# Nanobody changes against a helix-turn-helix conjugative transposon-like domain-containing protein

Target, helix-turn-helix conjugative transposon-like domain-containing protein: MRNPKMIPYETIVQATAGEREAIERIMQHYRGYIRRAALVNGTVNQDAEDFITETLLAALFKYRFAEK

Starting nanobody (both chains numbered sequentially): QVQLVESGGGLVQAGGSLRLSCAASGRPISDFDMGWFRQAPGKEREIVGAIKALTGRPYYADSVRGRVTISRDYAQNTVYLQMNSLKPEDTAVYYCAAVYWRIGVPIRRAEDYDYWGQGTQVTVSS

Predicted complex (target, then binder):
């Protein structure tokens, strides 16, 4: 029997501090959702996957956008 | 702004391996999407691979897929290109490139990048 998957608060804190393993864990947690949302003609579009993933992370962590 | 210096190029026999380094200064590499490009004599500059700053997800061109790996070392502010099973057609000047990351910006074309290194020569003998 498996408990529901949850992202520990500590993982969120570590991710917002820039810890790559924590960021990877968050991305893995949402991977199924992100990939389904990124389907284009039945195939995962990597640009769409990147966009959705980046949007999620930025919303969670309030990352700065660099200006050109 | 960021300055990029490639190193690690040289002469290598076909089937060999080489690791290229791109040392960045002025800004942390965590601010950038990073790419590796190459240009062989008489050909246009082409992407080898790239890595998104925020996700760490790599992209590799079909011509090198399975033979190269991009990695980052934040402590040394350096991006690497590990190349294995080298072929004579991999002979080229290899360039490191960077652009400040932004949500949803493509990173596969040379015009997507603002900052470039001077290049390092890789020569693969048969």
């Amino acid at each position: 029997m498996r408990n529901p998957k949850m992202i520990p608060y500590e993982t969120i804190v570590q991710a917002t501090a820039g810890e790559r393993e924590a960021i990877e864990r968050i991305m893995q947690h949402y991977r199924g959702y992100i990939r389904r949302a990124a389907l284009v003609n039945g195939t995962v579009n990597q640009d769409a996957e990147d966009f959705i993933t980046e949007t999620l992370l930025a919303a969670l962590f309030k990352y700065r956008f660099a200006e050109k | 702004q960021v300055q990029l210096v490639e190193s690690g190029g040289g002469l290598v026999q076909a089937g060999g391996s080489l690791r290229l380094s791109c040392a960045a200064s002025g800004r942390p590499i965590s601010d950038f999407d990073m790419g590796w490009f190459r240009q062989a004599p008489g050909k246009e500059r082409e992407i080898v691979g790239a890595i998104k700053a925020l996700t760490g997800r790599p992209y590799y061109a079909d011509s090198v897929r399975g033979r190269v790996t991009i990695s980052r070392d934040y402590a040394q502010n350096t991006v690497y290109l590990q190349m294995n099973s080298l072929k004579p057609e991999d002979t080229a000047v290899y360039y490191c490139a960077a652009v400040y990351w932004r949500i949803g910006v493509p990173i596969r074309r040379a015009e997507d990048y603002d900052y470039w290194g001077q290049g390092t020569q890789v020569t693969v003998s048969s």

All structures and outcomes here are computed predictions that have not been tested experimentally.

## Leu54Tyr

Leu54Tyr is predicted to be favorable for binding, and the mutant becomes the working design. In the binder's CDR2, Leu54 packs against target Glu54 and Leu57. Tyrosine keeps Leu57 and a backbone hydrogen bond to target Arg20, but exchanges Glu54 for Ile23 and Phe61. The larger ring probably covers this hydrophobic patch better, although the pose also shifts and rearranges neighboring contacts.

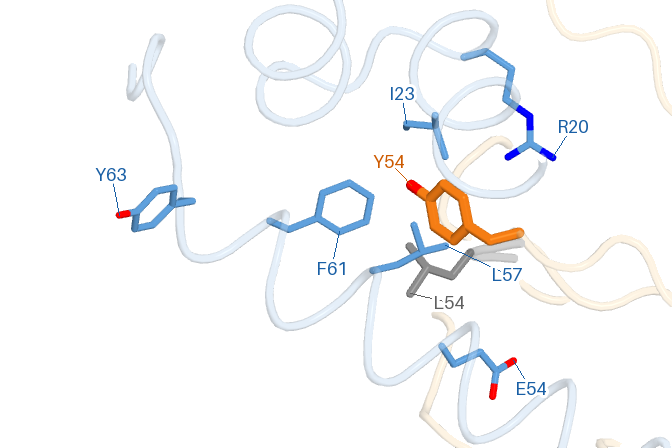
Leu54Tyr near target Arg20, Ile23, Leu57 and Phe61, with the old side chain gray, the new one orange and target residues blue. Dashes in these pictures mark polar contacts in a single prediction; some don't hold up in repeat predictions, and the text doesn't count them.

## Thr55Glu

Thr55Glu leaves a much weaker predicted binder and is dropped. Thr55 of CDR2 rests against target Asp50 and Thr53, whereas the mutant has no reliable pose. A carboxylate beside target Asp50 and Glu54 would likely be repelled.

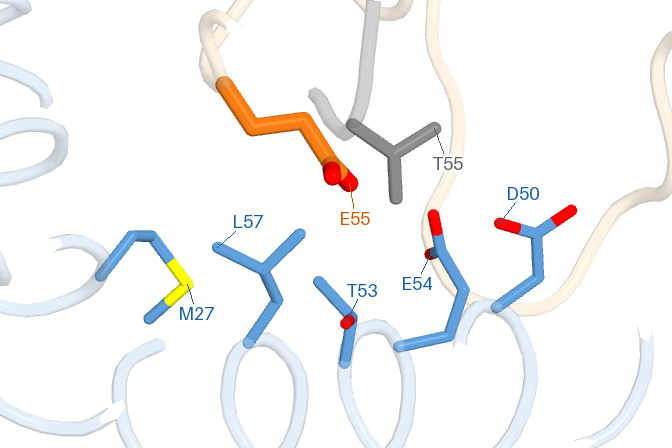
Thr55Glu with target Met27, Asp50, Thr53, Glu54 and Leu57.

## Phe32Tyr/Thr55Ile

Judged against the working design, this mutant's modelled hold is neither firmer nor looser, and it is not kept. Binder position 32, in CDR1, makes no lasting contact with either side chain. Ile55 extends threonine's packing on target Asp50 and Thr53 to Glu54. Meanwhile, binder Arg57 gains a hydrogen bond to target Gln46 but loses its salt bridge to Glu49, so gains and losses may cancel.

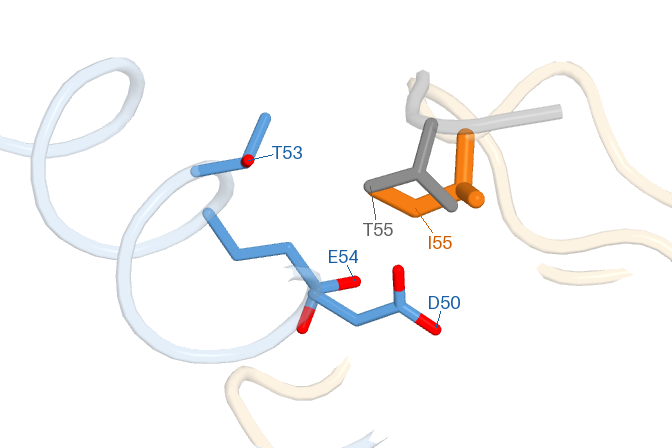
Thr55Ile with target Asp50, Thr53 and Glu54.

## Ile103Pro/Pro106Lys

According to the prediction, these CDR3 changes make the binder better at holding the target, and both enter the working design. Pro103 retains isoleucine's packing on target Glu54 and Ala58 but gives up Phe51. Lys106 grazes target Asp47, where proline had no lasting contact, and binder Trp101 gains a hydrogen bond to target Glu54. A better-shaped loop or added positive charge near acidic residues could help, but the two changes cannot be credited separately.

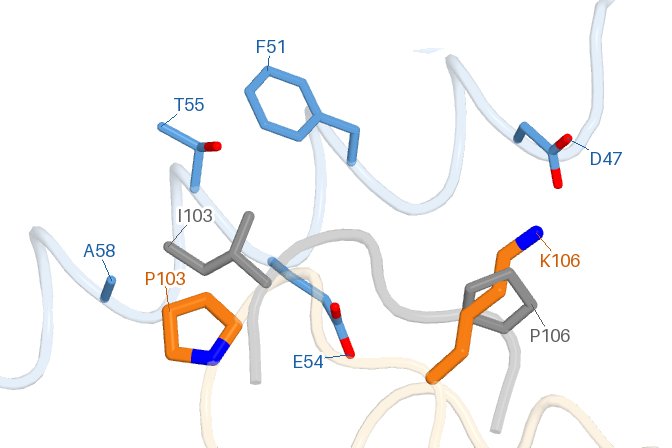
Ile103Pro/Pro106Lys with target Asp47, Phe51, Glu54 and Ala58.

## Arg57Leu/Pro103Arg

Carrying Arg57Leu/Pro103Arg, the binder forms a far weaker predicted interaction than the working design, which stays unchanged. No dependable pose emerges. Leucine cannot reproduce the salt bridges from CDR2's Arg57 to target Glu49 and Asp50, while a long arginine may fit poorly where Pro103 meets target Glu54 and Ala58. Either change could be responsible.

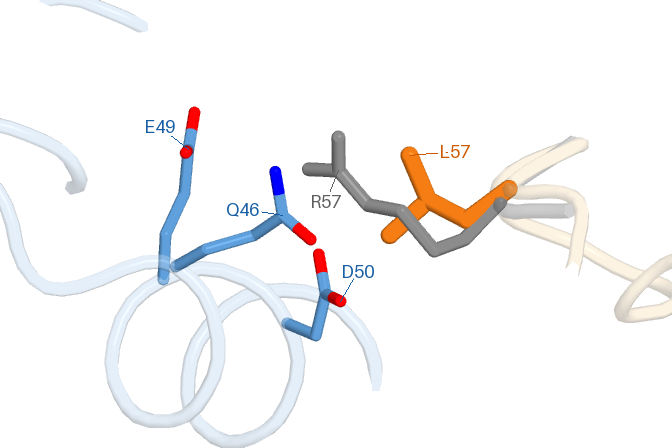
Arg57Leu, overlaid on the earlier pose, with target Gln46, Glu49 and Asp50.

## Thr55Ile/Pro58Ile/Tyr100Pro

This mutant's affinity is estimated to be higher than that of the working design, and all three changes are carried forward. Binder Thr55 packs only on target Thr53 at this stage, whereas isoleucine also reaches Asp50 and Glu54. Binder Lys106 now forms a salt bridge with target Asp47. Positions 58 in CDR2 and 100 in CDR3 have no stable contact before or after, but may influence loop shape. Thr55Ile brought no net gain alongside Phe32Tyr, so its extra packing may not be the whole explanation.

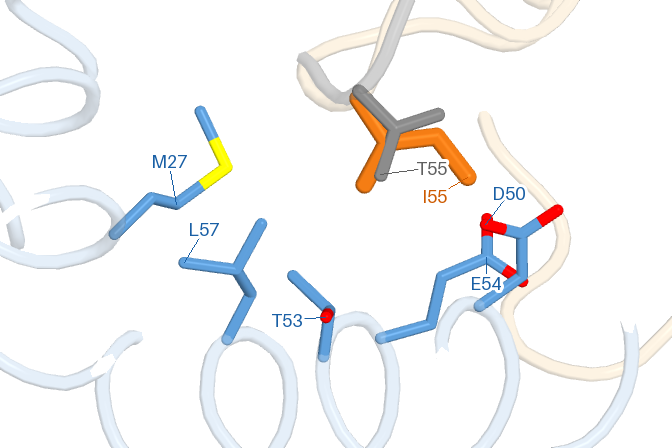
Thr55Ile with target Met27, Asp50, Thr53, Glu54 and Leu57.

## Tyr54Ile

The predicted effect of Tyr54Ile is strongly unfavorable, so tyrosine stays. Isoleucine still meets target Leu57 and Phe61 and restores the backbone hydrogen bond to Arg20, but no longer reaches Ile23. Binder Trp101 loses its hydrogen bond to target Glu54, the Lys106 salt bridge breaks, and binder Asp33 approaches the like-charged target Glu54. The aromatic ring appears to help seat the whole interface.

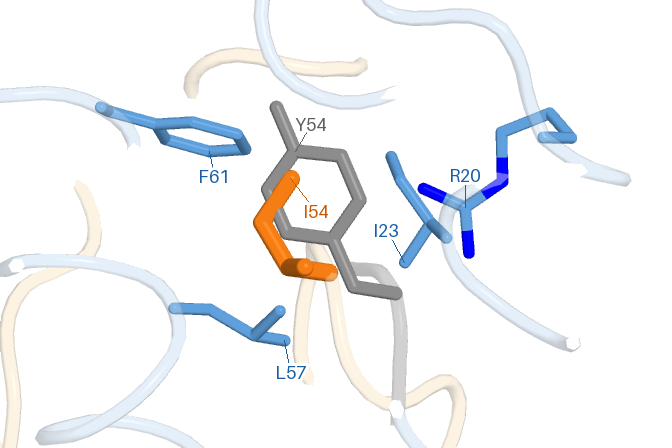
Tyr54Ile with target Arg20, Ile23, Leu57 and Phe61.

## Phe32Tyr/Ala53Leu

Phe32Tyr/Ala53Leu gives a much weaker binder in the model and is discarded. Binder position 32 again makes no lasting contact. In CDR2, Ala53 only brushes target Glu54, leucine finds no steady partner, and the salt bridge from binder Lys106 to target Asp47 disappears. Extra bulk at 53 may disturb the loop, though this pair does not isolate it.

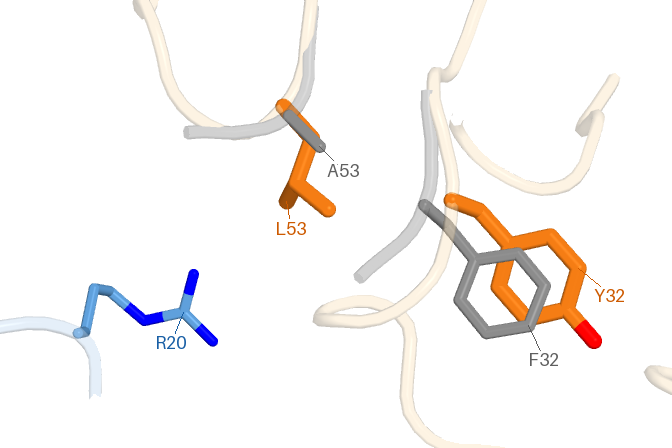
Phe32Tyr/Ala53Leu with target Arg20.

## Arg102Tyr/Gly104Thr/Lys106Arg

Compared with the working design, this CDR3 mutant has a far looser predicted hold and is not adopted. Tyr102 loses arginine's marginal contact with target Glu54. Thr104 keeps glycine's backbone hydrogen bond to that residue and adds packing on target Phe51. Arg106, although still positive, does not reproduce lysine's salt bridge to target Asp47. Weaker charge pairing or a strained loop could outweigh the new packing.

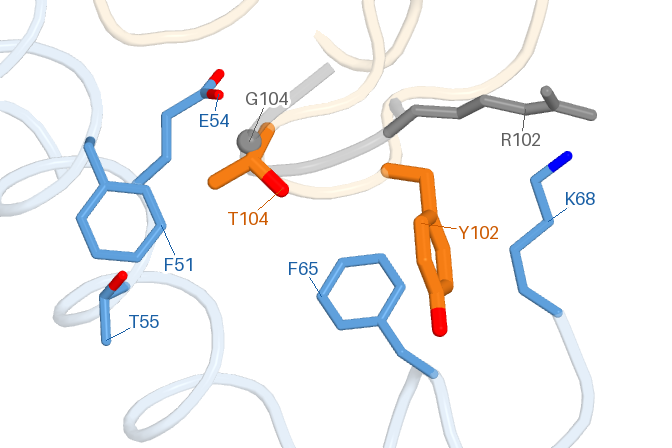
Arg102Tyr and Gly104Thr with target Phe51, Glu54 and Phe65.

## Tyr54Ile/Tyr59Leu/Arg109Glu

The prediction makes this mutant much worse at holding the target, and it is set aside. Binder positions 59 in CDR2 and 109 in CDR3 have no stable target contact in either form. Ile54 again misses target Ile23, and the Trp101 hydrogen bond and Lys106 salt bridge are lost. The resemblance to Tyr54Ile alone suggests that this change accounts for much of the decline.

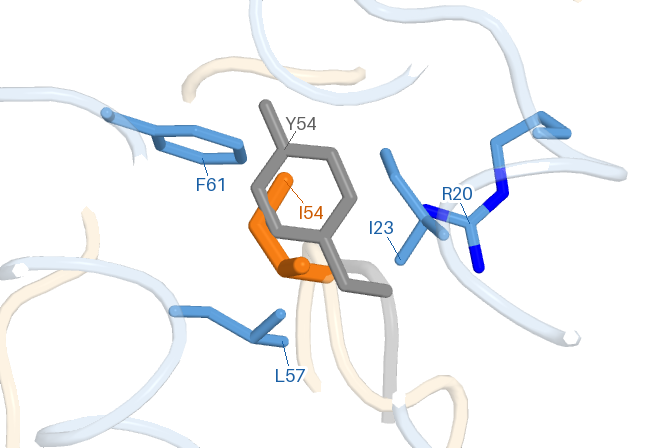
Tyr54Ile with target Arg20, Ile23, Leu57 and Phe61.

## Tyr59Leu

With Tyr59Leu, the computed interaction is weaker than that of the working design, so Tyr59 is retained. Neither side chain holds a contact with the target, yet binder Lys106 loses its salt bridge to target Asp47. The tyrosine may support the binding loops indirectly.

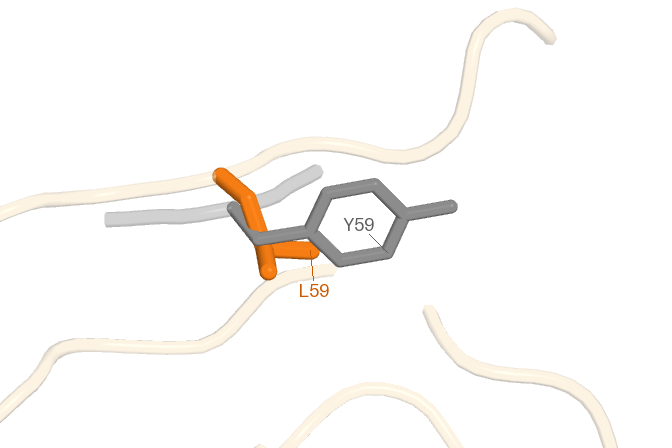
Tyr59Leu, with no target residue close enough to be drawn.

## Asp31Asn/Trp101Lys

This mutant's estimated affinity is far below that of the working design, and neither change is kept. No reliable pose is found. Asp31 in CDR1 has no lasting contact to lose, but CDR3's Trp101 hydrogen-bonds to target Glu54 and packs on Glu54, Leu57, Ala58 and Phe61. Lysine could pair with the glutamate but cannot replace the broad indole surface, making it the likelier cause.

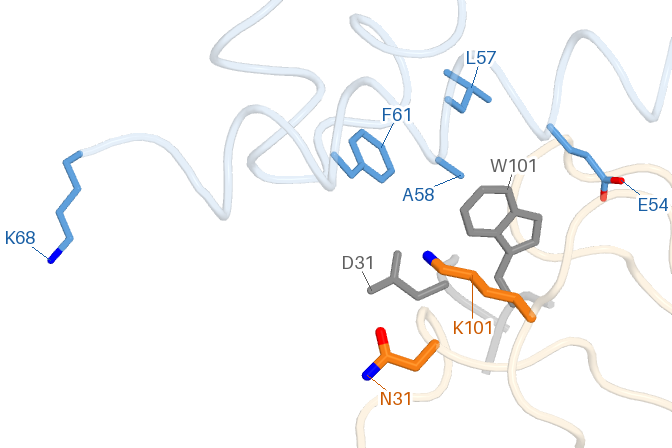
Asp31Asn/Trp101Lys with target Glu54, Leu57, Ala58 and Phe61.

## Ala53Leu/Tyr59Leu

This CDR2 pair is predicted to be highly unfavorable for binding and is dropped. Position 53 trades a faint contact with target Glu54 for one with Arg20, while position 59 remains out of contact. Binder Trp101 loses its packing on target Leu57, and the Lys106 salt bridge breaks. The decline exceeds that of Tyr59Leu alone, consistent with position 53 needing a small residue.

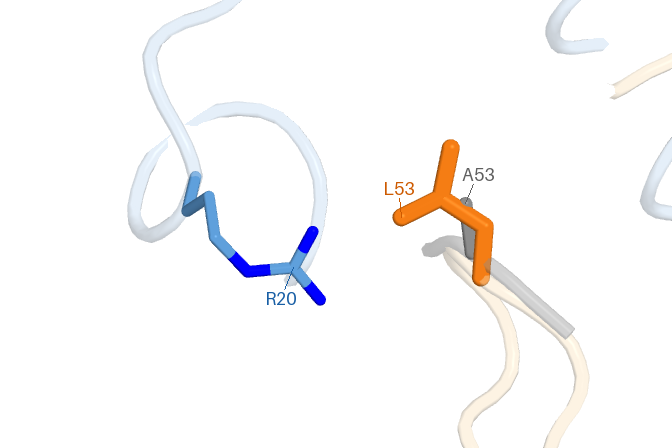
Ala53Leu with target Arg20.

## Asp112Asn

Asp112Asn leaves a weaker predicted binder, and the aspartate stays. This CDR3 position has no steady target contact with either residue, but the salt bridge between binder Lys106 and target Asp47 is lost. The aspartate may help organize the loop, although the interface contacts do not show how.

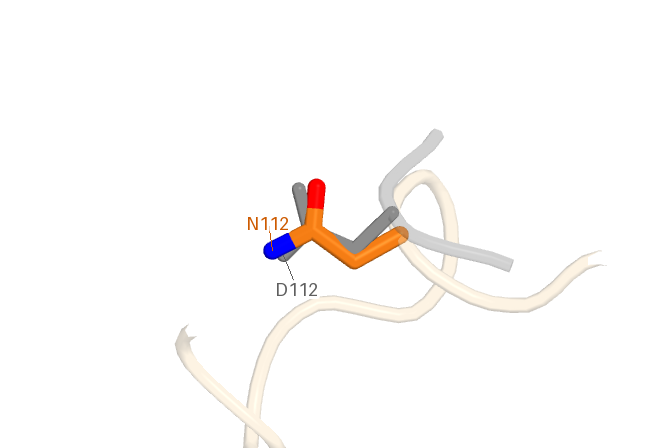
Asp112Asn, with no target residue close enough to be drawn.

## Tyr59Leu/Arg109Glu

Against the working design, this mutant's modelled hold is looser, and it is not carried forward. Neither binder position engages the target before or after, and the contacts do not explain the result. The decline resembles that of Tyr59Leu alone, but here the Lys106 salt bridge survives, so its loss cannot be the general explanation for Leu59.

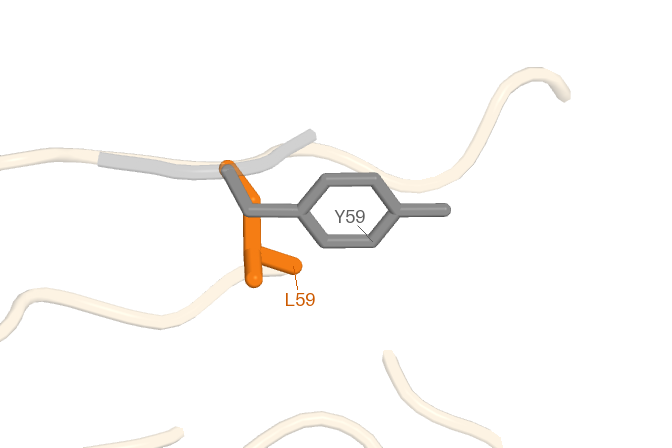
Tyr59Leu, with no target residue close enough to be drawn.

## Trp101Tyr/Arg102Asn/Gly104Phe

According to the model, these CDR3 changes make the binder far worse at holding the target, and they are discarded. The mutant has no trustworthy pose. Tyrosine offers a smaller ring than Trp101 to target Leu57, Ala58 and Phe61, and asparagine removes a positive charge near target Glu54. Phenylalanine may crowd the spot where the Gly104 backbone bonds to that glutamate. Their individual effects are unresolved.

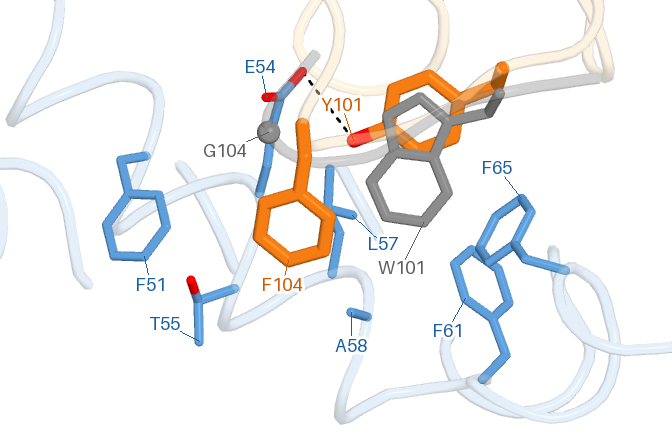
Trp101Tyr and Gly104Phe with target Phe51, Glu54, Leu57, Ala58 and Phe61.

## Ile55Ala/Trp101Arg/Val105Pro

Carrying these changes, the binder has a much weaker predicted interaction than the working design, which is retained. Again no pose is dependable. Alanine shortens the side chain that covers target Asp50, Thr53 and Glu54, and arginine replaces the indole lying on the hydrophobic patch. In CDR3, Val105 only skims target Glu54, but proline could distort the backbone beside Gly104. Any of these may contribute.

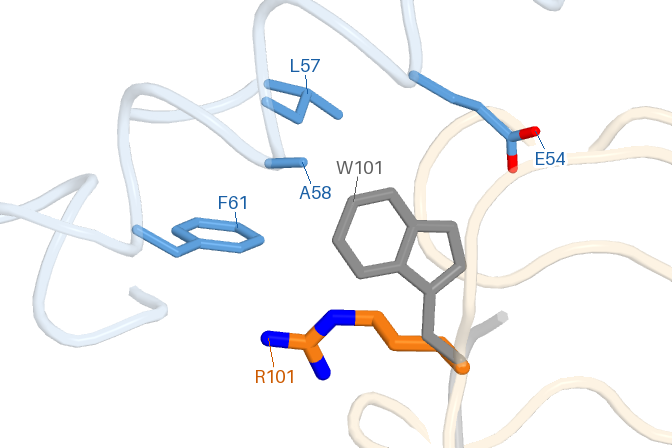
Trp101Arg, overlaid on the earlier pose, with target Glu54, Leu57, Ala58 and Phe61.

## Tyr54Ile/Tyr59Leu

This mutant's affinity is estimated to be far lower than that of the working design, and it is not kept. Binder Ile54 bonds through its backbone to target Arg20 but packs only on Leu57, losing both Ile23 and Phe61. Position 59 still makes no stable contact. The Trp101 hydrogen bond and Lys106 salt bridge disappear, as in both earlier Ile54 mutants.

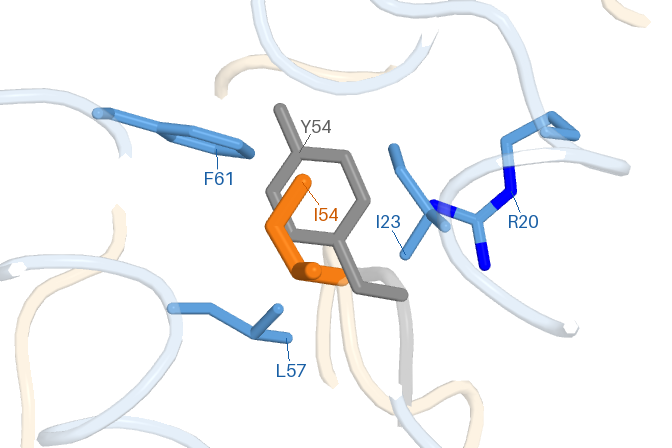
Tyr54Ile with target Arg20, Ile23, Leu57 and Phe61.

## The final design

The best design carries Leu54Tyr/Thr55Ile/Pro58Ile/Tyr100Pro/Ile103Pro/Pro106Lys. It is predicted to bind far better than the starting nanobody, with moderate confidence in the modelled interface.

Final sequence: QVQLVESGGGLVQAGGSLRLSCAASGRPISDFDMGWFRQAPGKEREIVGAIKAYIGRIYYADSVRGRVTISRDYAQNTVYLQMNSLKPEDTAVYYCAAVPWRPGVKIRRAEDYDYWGQGTQVTVSS

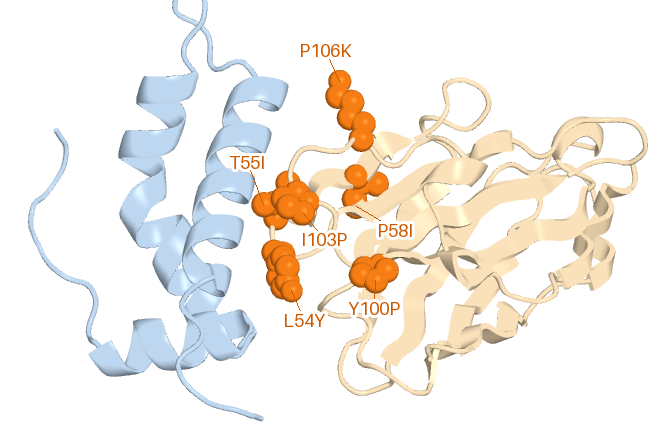
The final complex, with the target pale blue, the binder pale orange and side chains that differ from the start as orange spheres.

## What the predictions favor

The predictions favor large aromatic side chains on the target's helical hydrophobic patch. Binder Tyr54 covers target Ile23, Leu57 and Phe61, and outperforms both leucine and isoleucine. Binder Trp101 shares Leu57 and Phe61 and adds Ala58. Every mutant lacking this tryptophan loses a reliable pose, although each also carries other changes.

The adjoining acidic surface favors positive charges and hydrogen-bond donors. Target Glu54 pairs with binder Lys52 and accepts hydrogen bonds from Trp101 and the Gly104 backbone. Binder Arg57 engages target Asp50 and Gln46, and Lys106 pairs with target Asp47. Uncharged Ile55 and Pro103 pack along this same stretch, while framework Tyr74 rests on target Arg20.

The clearest things to avoid are a negative charge at binder position 55 and loss of the ring at 54. Combined changes also argue, less directly, against bulk at 53 or 104 and against removing Arg57. Binder Tyr59 and Asp112 are best retained, since replacing either weakens predicted binding even though neither makes a steady contact with the target.